Interviewer: How does a nanobody grip a surface where acidic side chains sit beside greasy ones? That is the problem posed by this KilA-N domain-containing protein from Trichomonas vaginalis.

The target sequence: MEKKLQAKDKSLQKRIPRSVPKGKEKNYKYMIYTEEMENEEDRDMVMLHLVRRNNKSFYDLAKIYKSDRNWFYRENLPISMTPNEDVKQIVQDTLPQTHYDIKGCTILTFKEDLPLLKEKITEYFDNFKQAE

The starting nanobody: DVQLVESGGGLVQPGGSLRLSCAASGDTIFISAMGWYRQAPGKQRELVATIGYSGSTNYADSVKGRFTISRDNAKNTVYLQMNSLRPEDTAVYYCNAQKLRVDVPRLDYWGQGTLVTVSS

Backbone model:
């Protein structure tokens, strides 16, 4: 019992970075969440919504983040990243033009394409960390 | 623009079979559902069968068990196998394709039709 309380206290104390320089903070979160199509005949398709938020503004998405609509998530991203534009480019480089439509921060695609897109998007985010 | 080209219609005796084909071409981004409708003289156009991108199907009651819809997504082509044809199946058969885009109303595209006549 007492060991659990002490471990929790230590975890809280270590959450705040002590030496992060100003202007280099990694305080952005990125999520791609799904929306089901309204019509039954379109159930083979899905909309993907691309959102980047700082830590304070991400609170509005908490319900989606905790739900099965949360398809892809990363945190601690630097402000220098442009994930929305890069993810859109990945979709265009990965899928034939007959398999997607993009407007603003919304991507319409087929559910069967999601595993490949997730693989490529995951690779992008993993490789970005290595280059920093 | 989507262009739909039907083929396979003709004259057949009762109990016979025909296979209709419809190929979509042009701007075929997001052809979601494809299907067949028919219109007999003096009647309204009615649904025969539809098929979604993943192969889910829907049939009019009057054709269940006799007609089979199928789809080749690589060719953007839909097929209707019509077996055990009856005189009441006589109609012009129209191909339909539905196209989706982000924040745009669904668009329906229609072929010019192919005549199926079932007569002795």
């Amino acid at each position: 019992m007492e060991k659990k309380l002490q471990a929790k206290d230590k975890s809280l104390q270590k959450r705040i970075p002590r030496s992060v320089p100003k202007g280099k903070e990694k305080n952005y979160k990125y999520m791609i969440y799904t929306e089901e199509m309204e019509n039954e005949e379109d159930r083979d398709m899905v909309m993907l919504h691309l959102v980047r938020r700082n830590n304070k503004s991400f609170y509005d998405l908490a319900k989606i983040y905790k739900s099965d609509r949360n398809w892809f998530y990363r945190e601690n991203l630097p402000i220098s990243m442009t994930p929305n534009e890069d993810v859109k480019q990945i979709v265009q480089d990965t899928l034939p033009q007959t398999h997607y439509d993009i407007k603003g921060c919304t991507i319409l695609t087929f559910k069967e394409d999601l595993p490949l897109l997730k693989e490529k998007i995951t690779e992008y985010f993993d490789n970005f960390k290595q280059a920093e | 623009d989507v262009q739909l080209v039907e083929s396979g219609g003709g004259l057949v005796q009762p109990g016979g079979s025909l296979r209709l084909s419809c190929a979509a071409s042009g701007d075929t981004i997001f052809i979601s559902a494809m299907g067949w409708y028919r219109q007999a003289p003096g009647k309204q156009r009615e649904l025969v069968a539809t098929i979604g991108y993943s192969g889910s199907t829907n049939y009019a009651d009057s054709v269940k068990g006799r007609f089979t819809i199928s789809r080749d997504n690589a060719k953007n082509t839909v097929y209707l196998q019509m077996n055990s044809l009856r005189p009441e199946d006589t109609a012009v058969y129209y191909c339909n394709a539905q196209k989706l885009r982000v924040d745009v109303p669904r668009l329906d595209y229609w072929g010019q039709g192919t005549l199926v006549t079932v007569s002795s």

Designer: It has to cover the hydrocarbon while leaving the charges partnered or in water. Initially, the binder's CDR1 lies against target residues 98 to 101, CDR2 meets the target's D44 and E112, and CDR3 stretches from its E41 to its L108. Numbering is sequential along each chain, with no antibody scheme. Every structure and outcome here is a model's prediction, plausible but unmeasured.

Interviewer: Would the replacement F30I, in the binder's CDR1, disrupt binding?

Designer: No, it greatly enhances predicted binding and becomes the running best. Isoleucine keeps phenylalanine's packing against the target's M45, H99, Y100 and L108, and its backbone hydrogen bond to T98. It gives up target D101, T109 and F110, while binder I29 loosens from T98. Since contacts are lost, I infer that a compact, branched side chain simply fits more comfortably.

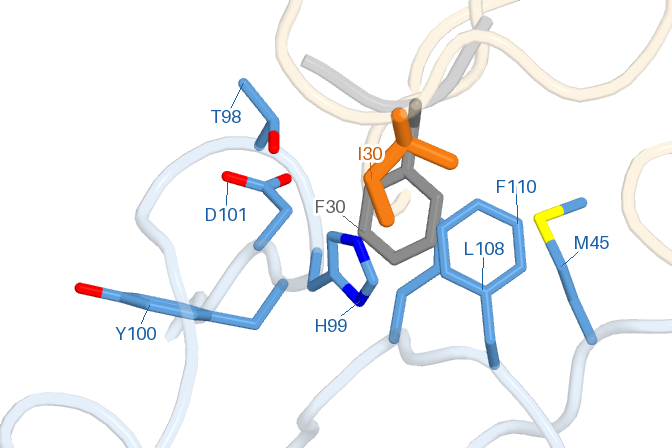
F30I near target M45, H99, Y100 and L108, with the old side chain gray, the new one orange and target residues blue. These views use one predicted model apiece and draw its polar contacts as dashes; the discussion ignores those that don't recur across predictions.

Interviewer: Could you say whether T28W, in the same loop, is favourable?

Designer: Unfavourable, by the prediction. Threonine only grazes the target's T98, and tryptophan merely brushes Q97 and T98. Binder I30 gains packing on target F110 but loses its backbone hydrogen bond to T98, which may be the cost.

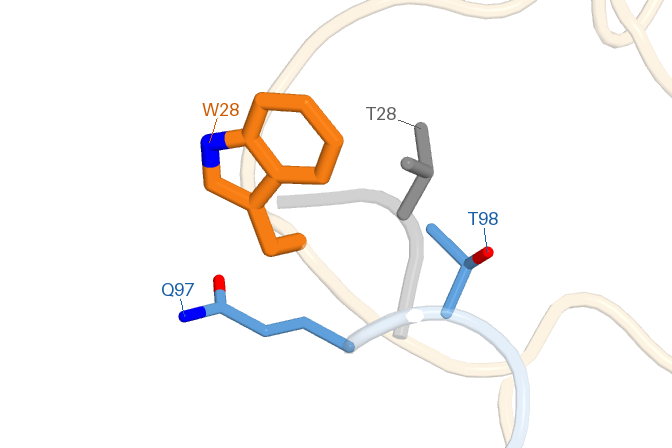
T28W beside target Q97 and T98.

Interviewer: Does binding survive V102A, in CDR3, intact?

Designer: No, it is predicted to weaken sharply. Valine packs against the target's D101, K103, T106 and L108, and its backbone hydrogen-bonds to D101. With alanine, the model finds no reliable placement for the binder. Alanine could make the same backbone bond, so the missing methyl groups probably matter.

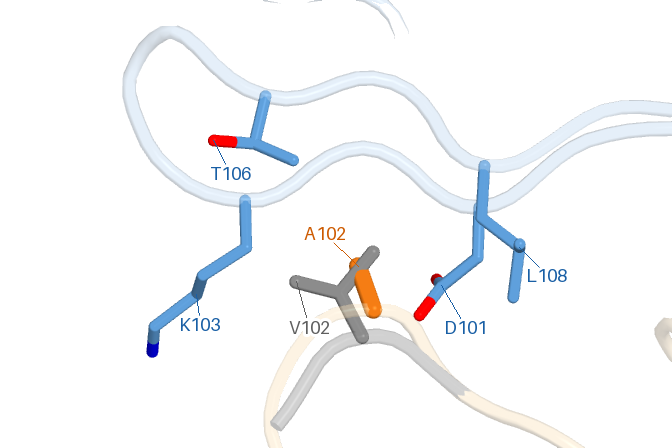
V102A among target D101, K103, T106 and L108.

Interviewer: Is the CDR1 variant I31W worth pursuing?

Designer: No, its computed binding is far worse. Isoleucine skims the target's F110, whereas tryptophan skims T98 in a shifted pose. Binder L100 picks up target Y100 and L108, but binder I30 loses M45 and H99 and trades its T98 backbone bond for packing. The bulk seems to dislodge its neighbour.

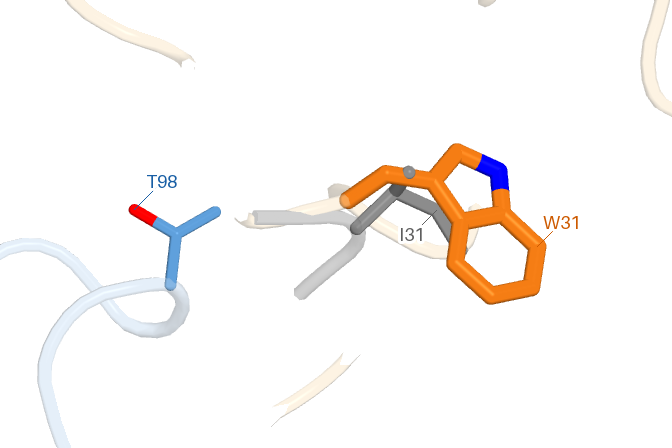
I31W near target T98, with the old binder laid onto the new pose.

Interviewer: Would S32W, one residue along, disrupt binding?

Designer: Yes, severely, in the model. In the running best, serine lightly touches the target's D42 and M45. Tryptophan leaves no trustworthy pose, perhaps because there is too little room for its rings.

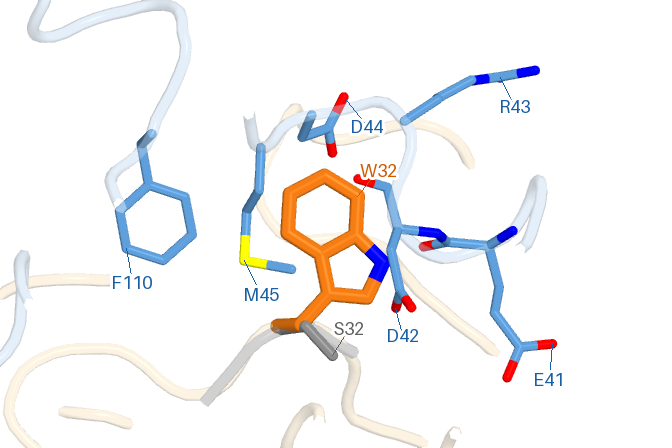
S32W near target D42 and M45, overlaid on the earlier pose.

Interviewer: Is it favourable to combine I31L with Y53W, S54Y and S56A in CDR2?

Designer: No, the prediction is strongly unfavourable, with no settled pose. Binder Y53 had hydrogen-bonded to the target's H99 and E112 and packed on F110, while Y53 and S54 both bonded to D44. Binder I31 and S56 were peripheral. Disturbing that polar network is a plausible cause, but no single replacement can be blamed.

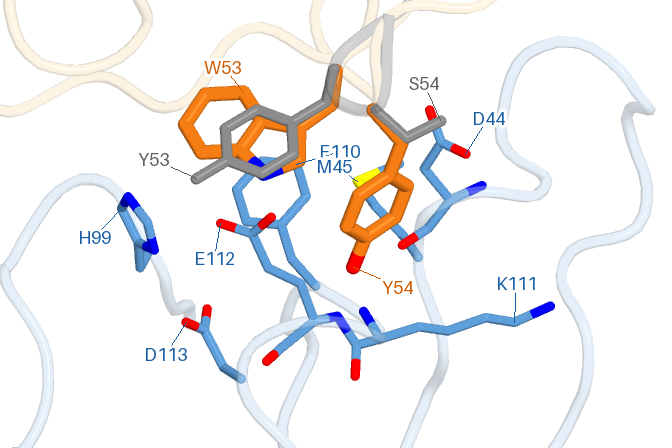
Y53W and S54Y near target D44, H99, F110 and E112, overlaid on the earlier pose.

Interviewer: Does binding survive T28D, I30R, Y53D and R101Q together?

Designer: Yes, predicted binding is about the same, so the running best stays. The pose shifts, though. Binder R30 replaces hydrophobic packing around target L108 with a salt bridge to D101 and hydrogen bonds to the Q97 and Y100 backbone. Binder D53 bonds to target T98 and H99, and binder L100 gains H99, L108 and F110. Meanwhile, binder Q101 lacks arginine's bridge to D101, S54 leaves target D44, and the binder's D28 has no stable partner. Gains and losses apparently cancel.

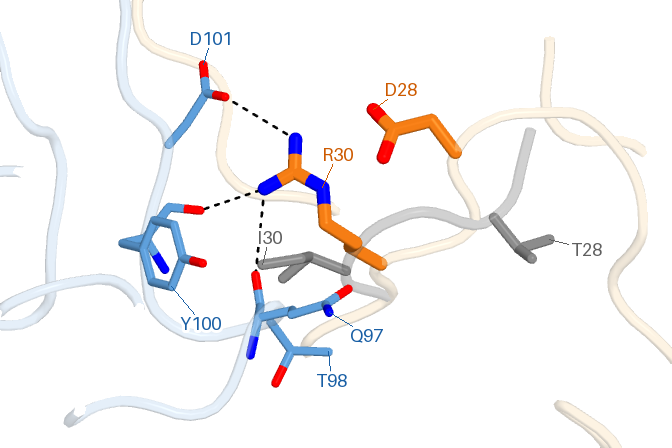
I30R and T28D near target Q97, T98, Y100 and D101, with the old binder laid onto the new pose.

Interviewer: Is the S32F candidate worth pursuing?

Designer: No, it is expected to bind far worse. Phenylalanine, like tryptophan, yields no dependable pose where serine fitted beside the target's D42 and M45. That strengthens the inference that space is tight.

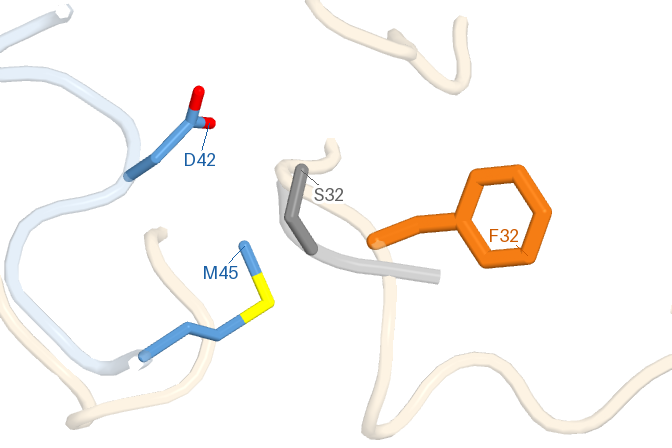
S32F beside target D42 and M45, overlaid on the earlier pose.

Interviewer: Would S54V, in CDR2, disrupt binding?

Designer: Yes, modelled binding suffers badly, and the binder has no clear placement. Serine engages the target's D44 through both backbone and side chain. Valine has no hydroxyl and would put hydrocarbon against a carboxylate, a likely reason.

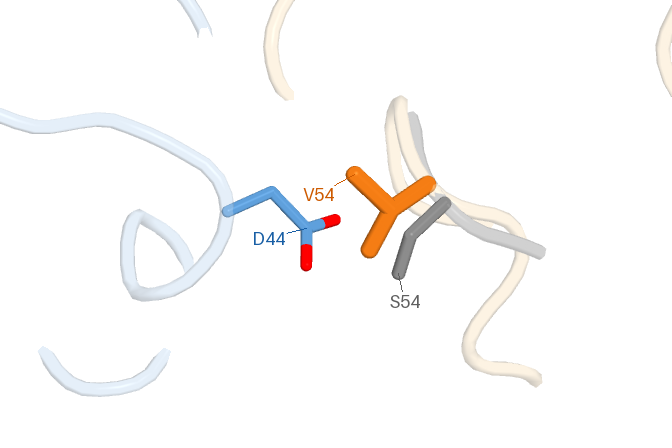
S54V beside target D44, overlaid on the earlier pose.

Interviewer: Could you say whether I29V, I30R, L100S and D103G are favourable as a set?

Designer: They are predicted to be very unfavourable, leaving no convincing pose. Binder I29 and D103 made only glancing contacts, but I30 packed around target L108, and L100 against D42 and M45. Making both polar may strip away too much hydrophobic contact. Notably, the earlier candidate that tolerated R30 kept its leucine.

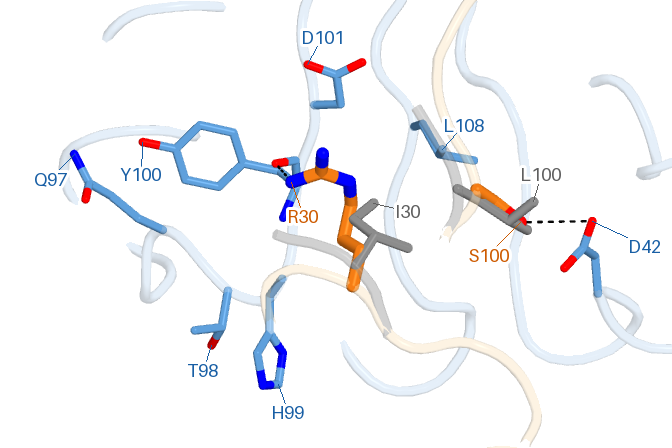
I30R and L100S near target D42, Y100, D101 and L108.

Interviewer: Does binding survive I30Y intact?

Designer: No, it weakens greatly in the prediction, and the pose becomes uncertain. Isoleucine sat against the target's M45, H99, Y100 and L108. Phenylalanine was already inferior there, and tyrosine adds a hydroxyl that may be hard to accommodate.

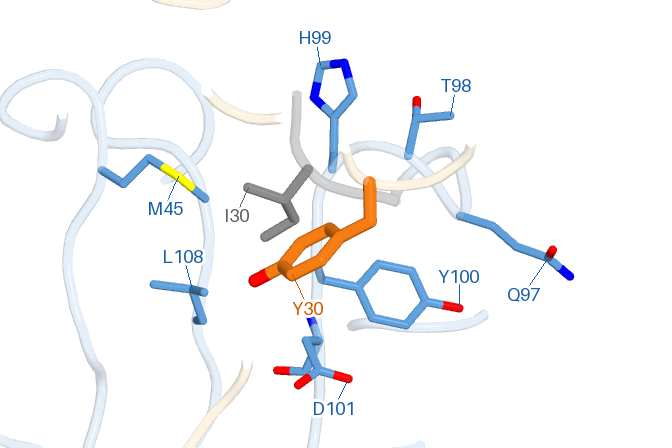
I30Y among target M45, H99, Y100 and L108.

Interviewer: Is G52T, in CDR2, worth pursuing?

Designer: Yes, it is predicted to bind better and becomes the running best, alongside F30I. Glycine hardly reaches the target's D44, whereas threonine hydrogen-bonds to it. A small hydroxyl side chain suits a carboxylate, which probably explains the gain.

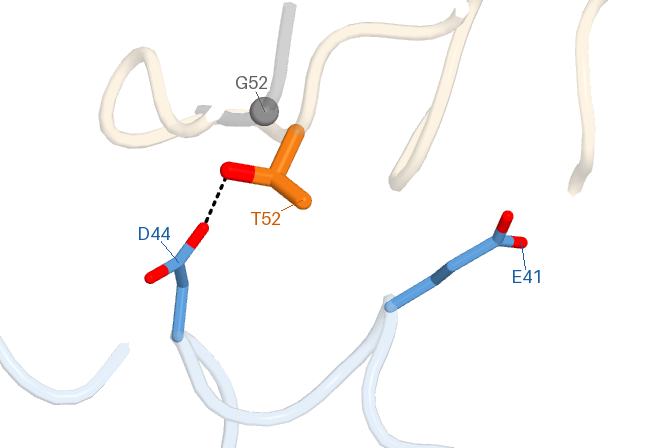
G52T near target E41 and D44.

Interviewer: Would T28L, S32D, T52E and D103N together disrupt binding?

Designer: Yes, the predicted loss is large, and no credible pose emerges. In the running best, binder S32 hydrogen-bonds to target D42 and binder T52 to D44, while the other positions hardly engage. Turning those hydroxyls into carboxylates sets acid against acid. Repulsion is likely, though these replacements aren't separated.

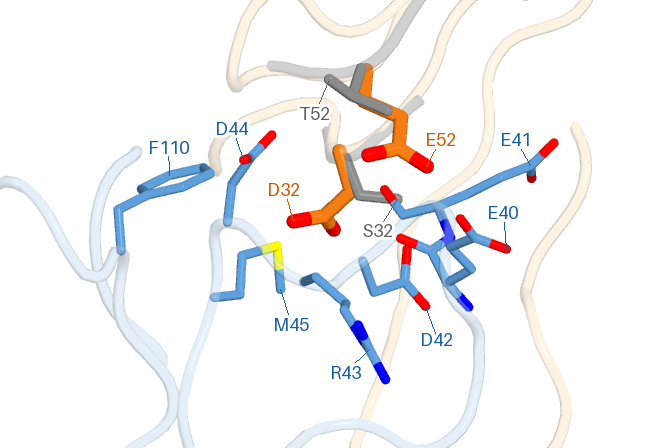
S32D and T52E near target E41, D42 and D44, overlaid on the earlier pose.

Interviewer: Is I30K a favourable replacement?

Designer: No, its computed binding is much worse. Lysine packs on the target's Y100 and D101 and bonds to the Y100 backbone, but loses isoleucine's contacts with M45, H99 and L108 and the T98 backbone bond. The new polar contact seems a poor exchange.

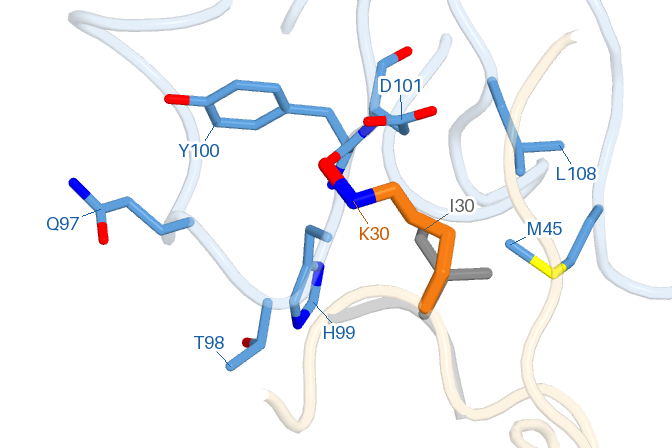
I30K near target M45, T98, Y100, D101 and L108.

Interviewer: Does binding survive S32G and A33R in CDR1, with Q98E and L100F in CDR3?

Designer: Yes, and the prediction improves greatly, making this the running best. Binder R33 forms a salt bridge with target E41, which alanine only grazed. Binder F100 keeps leucine's packing on target D42 and M45 and adds M37, and methionines pair well with aromatic rings. Binder I30 exchanges target M45 for T109.

There are apparent costs. Binder G32 gives up serine's bond to target D42, binder R106 loses D42 and N39, and binder E98 brings a like charge near D42, where glutamine only brushed E41. The arginine and phenylalanine may outweigh these, but the credit belongs to the set.

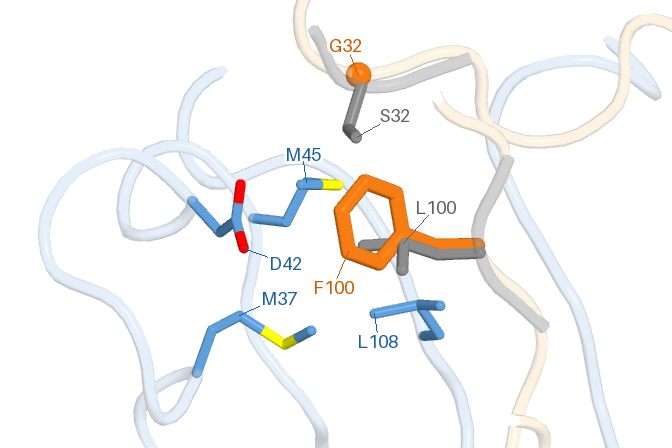
L100F and S32G near target M37, D42, M45 and L108.

Interviewer: Is a candidate with I31E, T52Y, Y53F and F100V worth pursuing?

Designer: No, it is expected to bind far worse, and the model cannot place it reliably. Binder F53 lacks the hydroxyl that bonded to target E112, and binder V100 has less reach towards M37 and M45. Binder positions 31 and 52, by now only lightly engaged, gain charge and bulk respectively. Any of these could contribute.

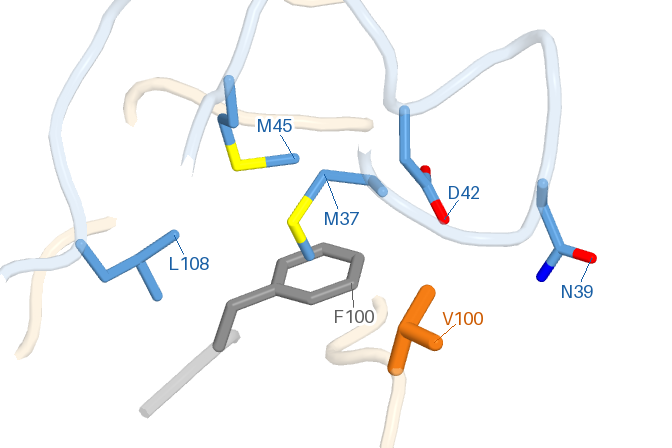
F100V near target M37, D42 and M45, overlaid on the earlier pose.

Interviewer: Would T28N, I30R, G32W and V102Y disrupt binding?

Designer: Yes, heavily, according to the model, which finds no firm pose. Binder T28 is marginal, but I30 and V102 both pack against target L108, and both change. Tryptophan at binder position 32, beside target M45, already fared badly alone, so this says little about tyrosine at 102.

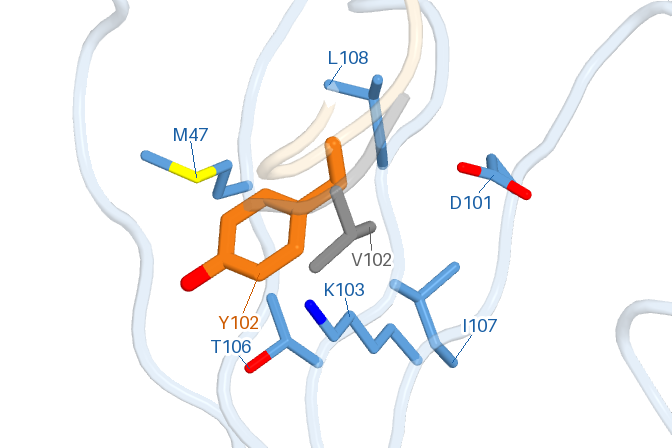
V102Y among target D101, K103, T106 and L108.

Interviewer: Which design comes out best overall?

Designer: The one carrying F30I, S32G, A33R, G52T, Q98E and L100F. Its predicted binding is far better than the start's, and its modelled interface is confident.

Its sequence: DVQLVESGGGLVQPGGSLRLSCAASGDTIIIGRMGWYRQAPGKQRELVATITYSGSTNYADSVKGRFTISRDNAKNTVYLQMNSLRPEDTAVYYCNAEKFRVDVPRLDYWGQGTLVTVSS

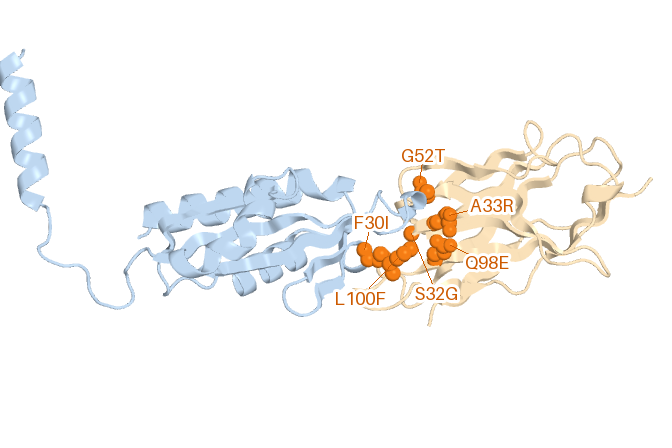
The final complex, with the target pale blue, the binder pale orange and side chains that differ from the start as orange spheres.

Interviewer: So what does this target want from a binder?

Designer: The predictions favour compact, branched hydrophobes at binder positions 30 and 102, both against target L108, with backbone hydrogen bonds to target T98 and D101 respectively. For the acidic residues, they favour hydroxyls, with binder S54 at target D44 and binder Y53 at E112. Threonine helps at binder position 52, although its bond to D44 fades in the final design. As part of a set, they also favour binder R33 against target E41 and binder F100 against M37 and M45.

They argue for keeping binder position 32 small, and against tryptophan at 28 or 31, tyrosine or lysine at 30, valine at 54 and alanine at 102. Acids at binder positions 32 and 52 look risky too, though the presence of E98 shows that the model can tolerate a nearby like charge.